# Editing an antibody Fv against a Defluviimonas Hpt domain-containing protein

Target, an Hpt domain-containing protein from Defluviimonas: MSDERIDKSALKRLIAVIGGAFEDFEELRDDYVSGAPDLVEALRTSGAEADWSAMRIAAHTLKSNARDFGATRLAQLCERLEHQCRDGSVDAPQQKIDEIAAEERASREALISVSANDVTGD

Starting Fv, numbered sequentially along each chain: VH: QVQLVESGPALVKPTQTLTLTCSFSGFPLDAIRRGVSWIRQPPGKALEWLALIDWEDDKSYSSSLKTRLTISKDTSKSQVVLTMTNMDPVDTATYYCARAFIRLYSNSFYLNLWGRGTLVTVSS VL: QPVLTQPPSASGTPGQRVTISCSGSSSNIGIDIDSWYQQVPGTAPKLLIYGNNRRGSGVPDRFSGSKSATSASLAISGLQSEDEADYYCAANDDSLGLTLVFGGGTKLTVL

The predicted pose of the binder on its target:
Amino acid sequence: MSDERIDKSALKRLIAVIGGAFEDFEELRDDYVSGAPDLVEALRTSGAEADWSAMRIAAHTLKSNARDFGATRLAQLCERLEHQCRDGSVDAPQQKIDEIAAEERASREALISVSANDVTGD
Amino acid sequence: QVQLVESGPALVKPTQTLTLTCSFSGFPLDAIRRGVSWIRQPPGKALEWLALIDWEDDKSYSSSLKTRLTISKDTSKSQVVLTMTNMDPVDTATYYCARAFIRLYSNSFYLNLWGRGTLVTVSS
Amino acid sequence: QPVLTQPPSASGTPGQRVTISCSGSSSNIGIDIDSWYQQVPGTAPKLLIYGNNRRGSGVPDRFSGSKSATSASLAISGLQSEDEADYYCAANDDSLGLTLVFGGGTKLTVL
Repeated sequence: MSDERIDKSALKRLIAVIGGAFEDFEELRDDYVSGAPDLVEALRTSGAEADWSAMRIAAHTLKSNARDFGATRLAQLCERLEHQCRDGSVDAPQQKIDEIAAEERASREALISVSANDVTGD
Repeated sequence: QVQLVESGPALVKPTQTLTLTCSFSGFPLDAIRRGVSWIRQPPGKALEWLALIDWEDDKSYSSSLKTRLTISKDTSKSQVVLTMTNMDPVDTATYYCARAFIRLYSNSFYLNLWGRGTLVTVSS
Repeated sequence: QPVLTQPPSASGTPGQRVTISCSGSSSNIGIDIDSWYQQVPGTAPKLLIYGNNRRGSGVPDRFSGSKSATSASLAISGLQSEDEADYYCAANDDSLGLTLVFGGGTKLTVL
């Protein structure tokens, strides 16, 4: 069993809707991977400034992209943070951001290792 | 393999409406983060971006030309159509369609595959 | 309306490193110079660089890019005769939505 951090069914659905070409999936994945750490830094900056509006936007963006790439745990962490931002009260933001950062790093490493064989076939 | 081909070449008279069709294959236009864009280049001059239509059918246009431009798509025919009204000799250019990838984290896109271009001549 | 300024020309000899600059107006605070294109005379443009320093499909390692707030730079190391072409930067302006503006282009001559 490969890394549980990435839902392979979500990846198969993603590659199907982009026309089935692994090269096109690689383009999307590379864009995701290159930008996800910057969103984690945006969470840290907004947390340090107590800017819950900026934090909500960054969490929402990371949640949506993580969900599309099957990073389900990361998406759930981001969704919980996004909800607290909307409520105007974020408990222990540094702890939540640290958890998101660790999960983002682990899911990014798992996505980089995805091959055509992992997402094609029956 | 992905391919885009512009209709034409075309000869139009001043004040007429230009209609260009981009026929594409090898990718579905409704694939996430994809789009088709139109760009033109007058002879010997710089590239000028015209319009974009994305996978959700959202449209954007050059601010200076937007009153003259309409972009649309027909996914069943694998075609994107650009219409430009009130043509003038200064609109003589090579017109390109290109596939866009719309970045996941910003309001930006880049044009990762271009058609060969089609010459549009506007003369009295 | 953002304006991207590029030098109109650049030159180098084979093997040399050449840099082409691109800058936006200081009044365009939302500008994001996010891509570079090569156009060999008589052909359609081709994507070279996007983002900070990501290369388009089939683009050799000797092409690289960098960017900061309102400026960007394309570097070509190990210059070759086939690199003779026009080079365009392009930017999105956040204030205008999902739009694109090209620089005026730089004609690179390989001596």

All structures and binding outcomes here are computational predictions that experiments have yet to confirm.

## 1. Heavy-chain R103L and Y105W

With R103L and Y105W in CDR-H3, the variant scores below the starting design, which remains the reference. Heavy-chain Arg103 forms a salt bridge with target Asp31, whereas leucine only rests against it. Trp105 keeps the tyrosine's backbone hydrogen bond to target Tyr32, adds another to Asp31, and spreads onto Ala36, Leu62 and Asn65. The broader contact may not repay the lost charge pair, though the edits are not tested separately.

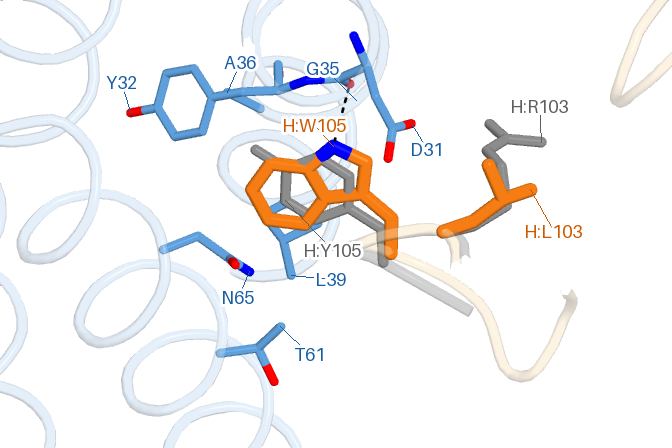
Heavy-chain R103L and Y105W near target Asp31, Tyr32, Gly35 and Leu39, with old side chains gray, new ones orange and target residues blue. Only one of the repeated predictions is pictured each time, with dashes for its possible hydrogen bonds; the text counts only contacts that most of the models share.

## 2. Heavy-chain L104F

L104F, in CDR-H3, is expected to help binding and becomes the reference. Leucine lies against target Asp31, Tyr32 and Asn65. Phenylalanine keeps that packing and also reaches Leu28 and Phe69, so the gain plausibly comes from covering more hydrophobic surface. Its backbone still bonds to Asp31 but no longer to Asn65, which now hydrogen-bonds with heavy-chain Tyr105.

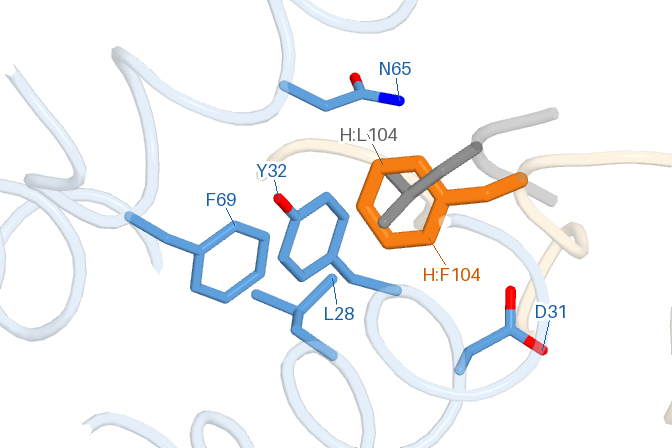
Heavy-chain L104F with target Leu28, Asp31, Tyr32, Asn65 and Phe69.

## 3. Heavy-chain Y105T

The Y105T variant is inferior by the score and is set aside. Tyrosine covers target Tyr32, Gly35 and Leu39, with hydrogen bonds to Asn65 and the Tyr32 backbone. Threonine touches only Gly35, and heavy-chain Ile32 also slips off target Leu28. A short side chain seems unable to span this stretch of helix, where glycine leaves room for a ring.

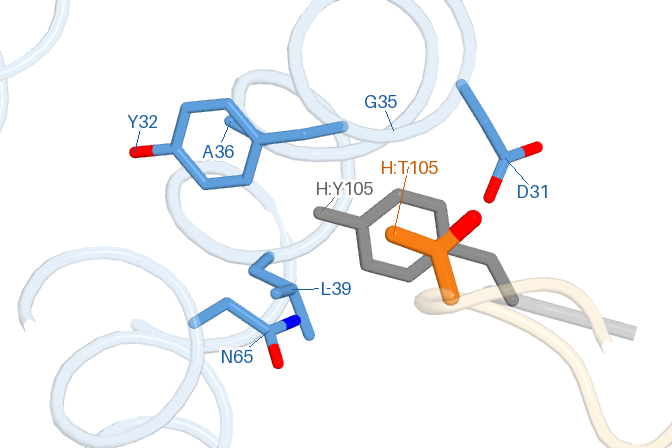
Heavy-chain Y105T with target Tyr32, Gly35, Leu39 and Asn65.

## 4. Heavy-chain Y110L

Y110L, later in CDR-H3, is expected to hurt binding, so the reference keeps tyrosine. Tyr110 both lies against target Glu27 and hydrogen-bonds to it. Leucine makes no lasting contact, and heavy-chain Ile32 again leaves target Leu28. The likely problem is that leucine is shorter and offers the carboxylate no hydrogen-bond donor.

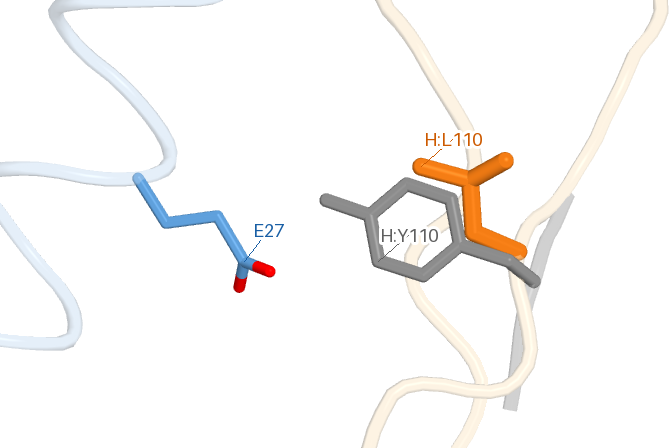
Heavy-chain Y110L with target Glu27.

## 5. Heavy-chain R33Y and Y110I

Combining R33Y in CDR-H1 with Y110I gives a variant that scores far below the reference and is dropped. Tyr33 preserves the arginine's contact with target Leu28 and adds a hydrogen bond to Asp68, but Ile110 loses Glu27, as leucine did.

Elsewhere, heavy-chain Pro28 leaves target Ile18, heavy-chain Ile32 moves from target Leu28 to Val17, and heavy-chain Tyr105 loses its bond to target Asn65. The disturbance thus reaches both loops, and either edit could contribute.

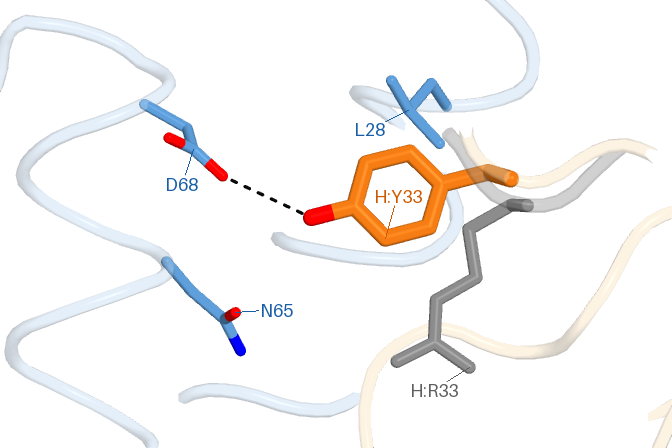
Heavy-chain R33Y with target Leu28, Asn65 and Asp68.

## 6. Heavy-chain R34K and F101N

With R34K in CDR-H1 and F101N in CDR-H3, the variant is expected to be a much weaker binder, and the reference stands. Heavy-chain Arg34 forms salt bridges with target Asp24 and Glu27, while heavy-chain Phe101 covers target Glu27, Leu28 and Asp31. The edited Fv cannot be placed reliably on the target, so its contacts are unknown. Lysine lacks arginine's branched hydrogen-bonding tip and asparagine lacks the ring, and either loss might matter.

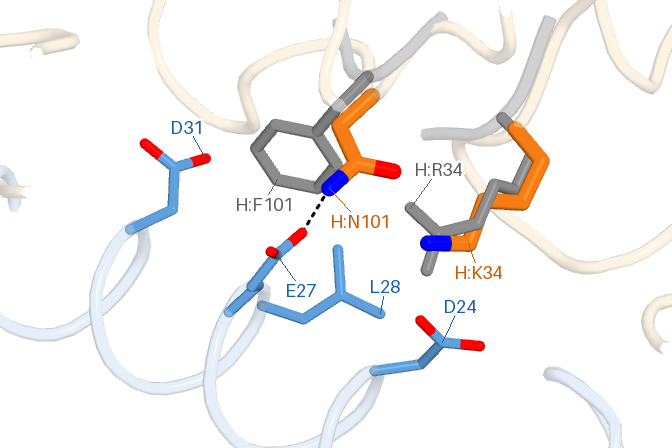
Heavy-chain R34K and F101N with target Asp24, Glu27, Leu28 and Asp31.

## 7. Heavy-chain R99K and Y105K

The CDR-H3 pair R99K and Y105K scores below the reference and is not kept. Arg99 has a salt bridge to target Asp24, but Lys99 merely grazes Glu27. Lys105 holds none of the tyrosine's contacts, and heavy-chain Tyr110 stops packing against target Glu27. Positive charge alone apparently does not preserve the bridge at 99, and a flexible, charged side chain looks poorly matched to the uncharged patch facing 105.

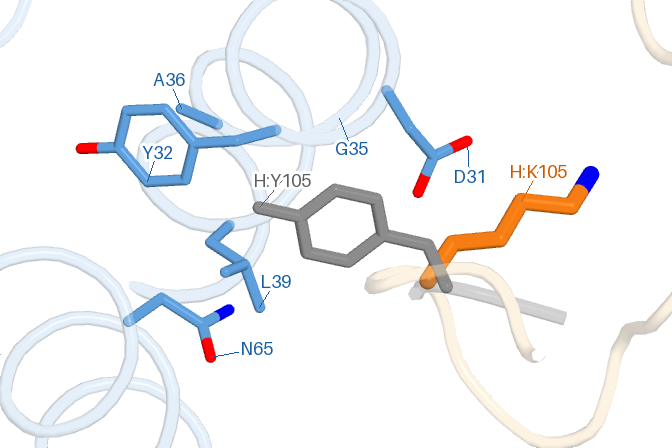
Heavy-chain Y105K with target Tyr32, Gly35, Leu39 and Asn65.

## 8. Heavy-chain F27L and F101L

F27L in CDR-H1 together with F101L is far inferior by the score, leaving the reference unchanged. Heavy-chain Phe27 only brushes target Ile18, whereas heavy-chain Phe101 lies across target Glu27, Leu28 and Asp31. No dependable binding arrangement emerges for the variant. Leucine may be too small at 101, but Phe27 could also support the shape of its own loop, so the cause stays open.

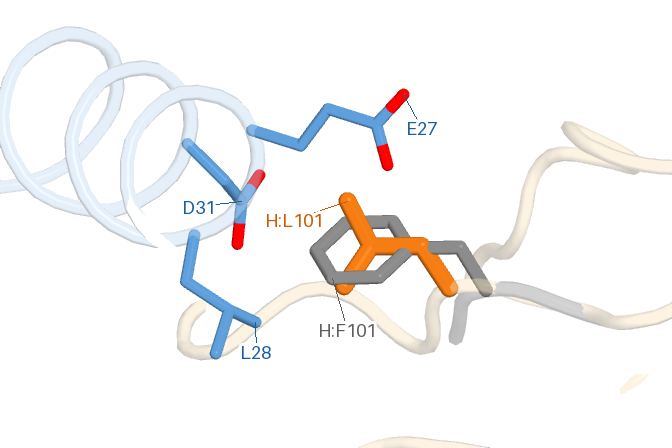
Heavy-chain F101L with target Glu27, Leu28 and Asp31.

## 9. Heavy-chain I32P and Y105F

The variant carrying I32P in CDR-H1 and Y105F is superior by the score, and both edits enter the reference. Heavy-chain Ile32 touches target Leu28, while proline sits against Val17. Phe105 gives up the tyrosine's hydrogen bonds but keeps Tyr32, Gly35 and Leu39, and adds packing with Ala36, Thr61 and Asn65. Heavy-chain Arg34 trades its salt bridge with target Glu27 for a hydrogen bond to the Ile18 backbone.

Proline may steady CDR-H1, and a ring without a hydroxyl may settle more snugly. Neither edit can be credited alone.

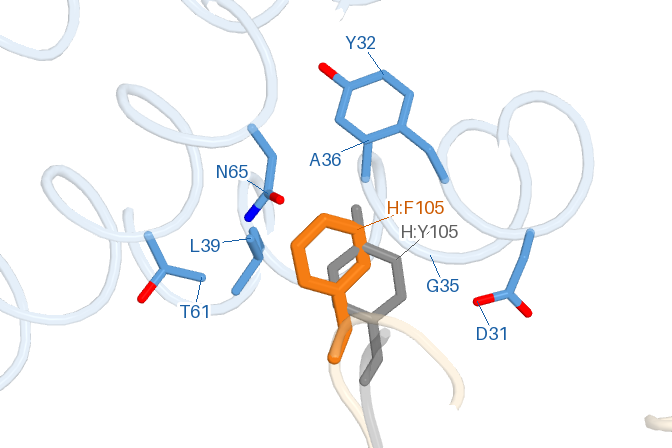
Heavy-chain Y105F with target Tyr32, Gly35, Ala36, Leu39, Thr61 and Asn65.

## 10. Heavy-chain R33K and R34K

R33K with R34K is expected to hurt binding greatly, so both arginines stay. Heavy-chain Arg33 rests on target Leu28, and heavy-chain Arg34 links target Asp24 with the Ile18 backbone. With lysines, the model finds no convincing complex. Because the charge is unchanged, arginine's reach and flat guanidinium group probably matter at one or both positions.

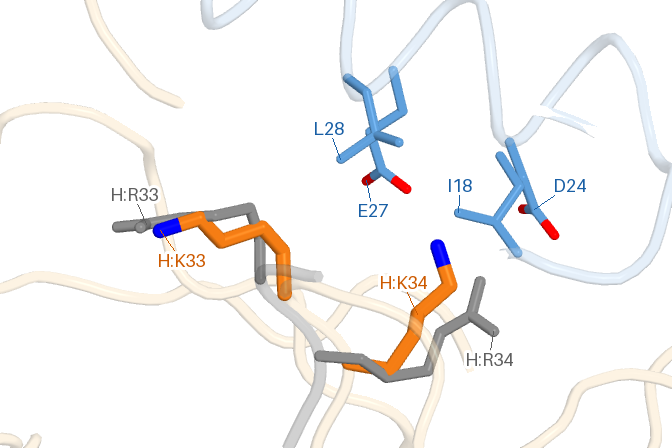
Heavy-chain R33K and R34K with target Ile18, Asp24, Glu27 and Leu28.

## 11. Heavy-chain F104L and S106Y

F104L and S106Y in CDR-H3 yield a variant expected to be a stronger binder, and it becomes the reference. The restored Leu104 keeps target Leu28, Asp31 and Tyr32, including the backbone bond to Asp31, but loses Asn65 and Phe69. Heavy-chain Phe105 also leaves target Ala36.

Heavy-chain Ser106 has no persistent contact, whereas Tyr106 lies on target Gly35 and hydrogen-bonds to Asp38. Since phenylalanine scores above leucine in variant 2, the new tyrosine is a plausible source of the gain. However, it is never tested alone, and the surroundings of 104 have changed.

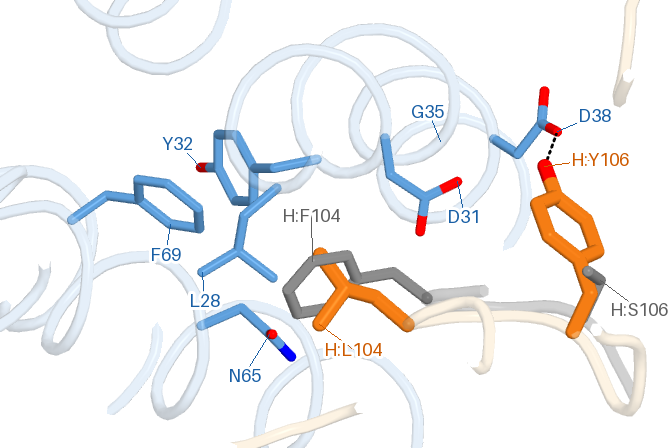
Heavy-chain F104L and S106Y with target Leu28, Asp31, Tyr32, Gly35, Asp38 and Phe69.

## 12. Heavy-chain R34Y and F105N

Together, R34Y and F105N score far below the reference and are discarded. Tyrosine removes the charge that heavy-chain Arg34 pairs with target Asp24. Asparagine removes the ring covering target Tyr32, Gly35, Leu39, Thr61 and Asn65. The predicted complex is too uncertain to show new contacts, perhaps because anchors in both loops go at once.

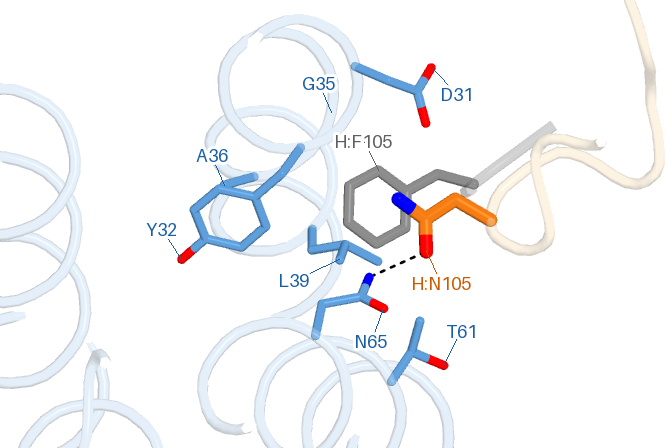
Heavy-chain F105N with target Tyr32, Gly35, Leu39, Thr61 and Asn65.

## 13. Heavy-chain R103K and F105Y

The R103K and F105Y variant is far inferior by the score, and neither edit is retained. Lys103 still touches target Asp31 but loses the salt bridge. Tyr105 regains its hydrogen bonds to Asn65 and the Tyr32 backbone while leaving Thr61. Heavy-chain Arg34 swings from the target Ile18 backbone back to Glu27, and heavy-chain Leu104 loses target Leu28.

The missing Asp31 bridge echoes variant 1 and may contribute, but the contacts do not fully explain so large a drop.

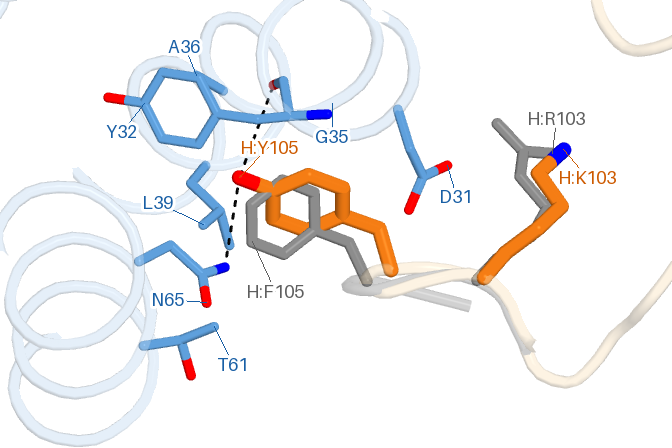
Heavy-chain R103K and F105Y with target Asp31, Tyr32, Thr61 and Asn65.

## 14. Heavy-chain F101D and L104N

With F101D and L104N, the variant is expected to be a far weaker binder, and the reference holds. Both original side chains pack against target Leu28 and Asp31, and the variant has no trustworthy docked structure. Aspartate at 101 would put negative charge beside target Glu27 and Asp31, while asparagine at 104 would remove hydrophobic cover from Leu28 and Tyr32. Both are plausible penalties.

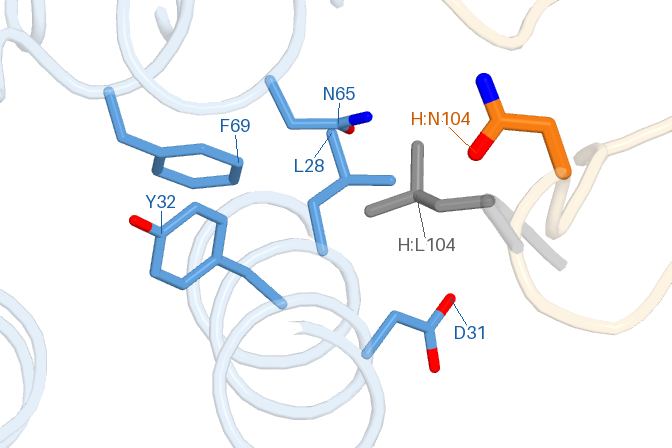
Heavy-chain L104N with target Leu28, Asp31, Tyr32, Asn65 and Phe69.

## The final design and what the target favors

Variant 11 is the best overall and scores far above the start, with a confidently predicted interface. It carries heavy-chain I32P, Y105F and S106Y, with position 104 back to leucine.

Final sequence: VH: QVQLVESGPALVKPTQTLTLTCSFSGFPLDAPRRGVSWIRQPPGKALEWLALIDWEDDKSYSSSLKTRLTISKDTSKSQVVLTMTNMDPVDTATYYCARAFIRLFYNSFYLNLWGRGTLVTVSS VL: QPVLTQPPSASGTPGQRVTISCSGSSSNIGIDIDSWYQQVPGTAPKLLIYGNNRRGSGVPDRFSGSKSATSASLAISGLQSEDEADYYCAANDDSLGLTLVFGGGTKLTVL

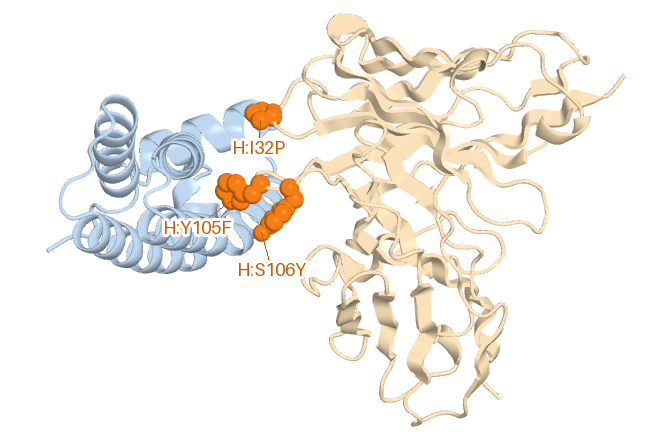
The final complex, with the target pale blue, the binder pale orange and side chains that differ from the start as orange spheres.

The predictions favor a binder that pairs with the target's helical acidic residues while covering the hydrophobic surface between them. Heavy-chain Arg34 and Arg99 meet target Asp24, and heavy-chain Arg103 meets target Asp31. Target Glu27 takes hydrogen bonds from heavy-chain Tyr110 and Asn112, and a single edit supports keeping that tyrosine. Light-chain Arg54 and Ser57, both untested, engage target Asp30 and Glu23.

For packing, the favored heavy chain has Phe101 and leucine or phenylalanine at 104 over target Leu28 and Tyr32. An aromatic ring at 105, phenylalanine in the best design, covers target Gly35 and Leu39, with heavy-chain Tyr106 reaching target Asp38. In CDR-H1, Pro28, Ala31 and Pro32 cover target Val17 to Gly19, and Arg33 rests on target Leu28.

The predictions disfavor lysine in place of the interface arginines, aliphatic residues at 110, loss of the ring at 101 or 105, and small polar or acidic residues at the packing positions. Most of these warnings come from paired edits, so individual effects remain uncertain. Extra hydrogen bonds or a larger footprint do not by themselves ensure stronger predicted binding.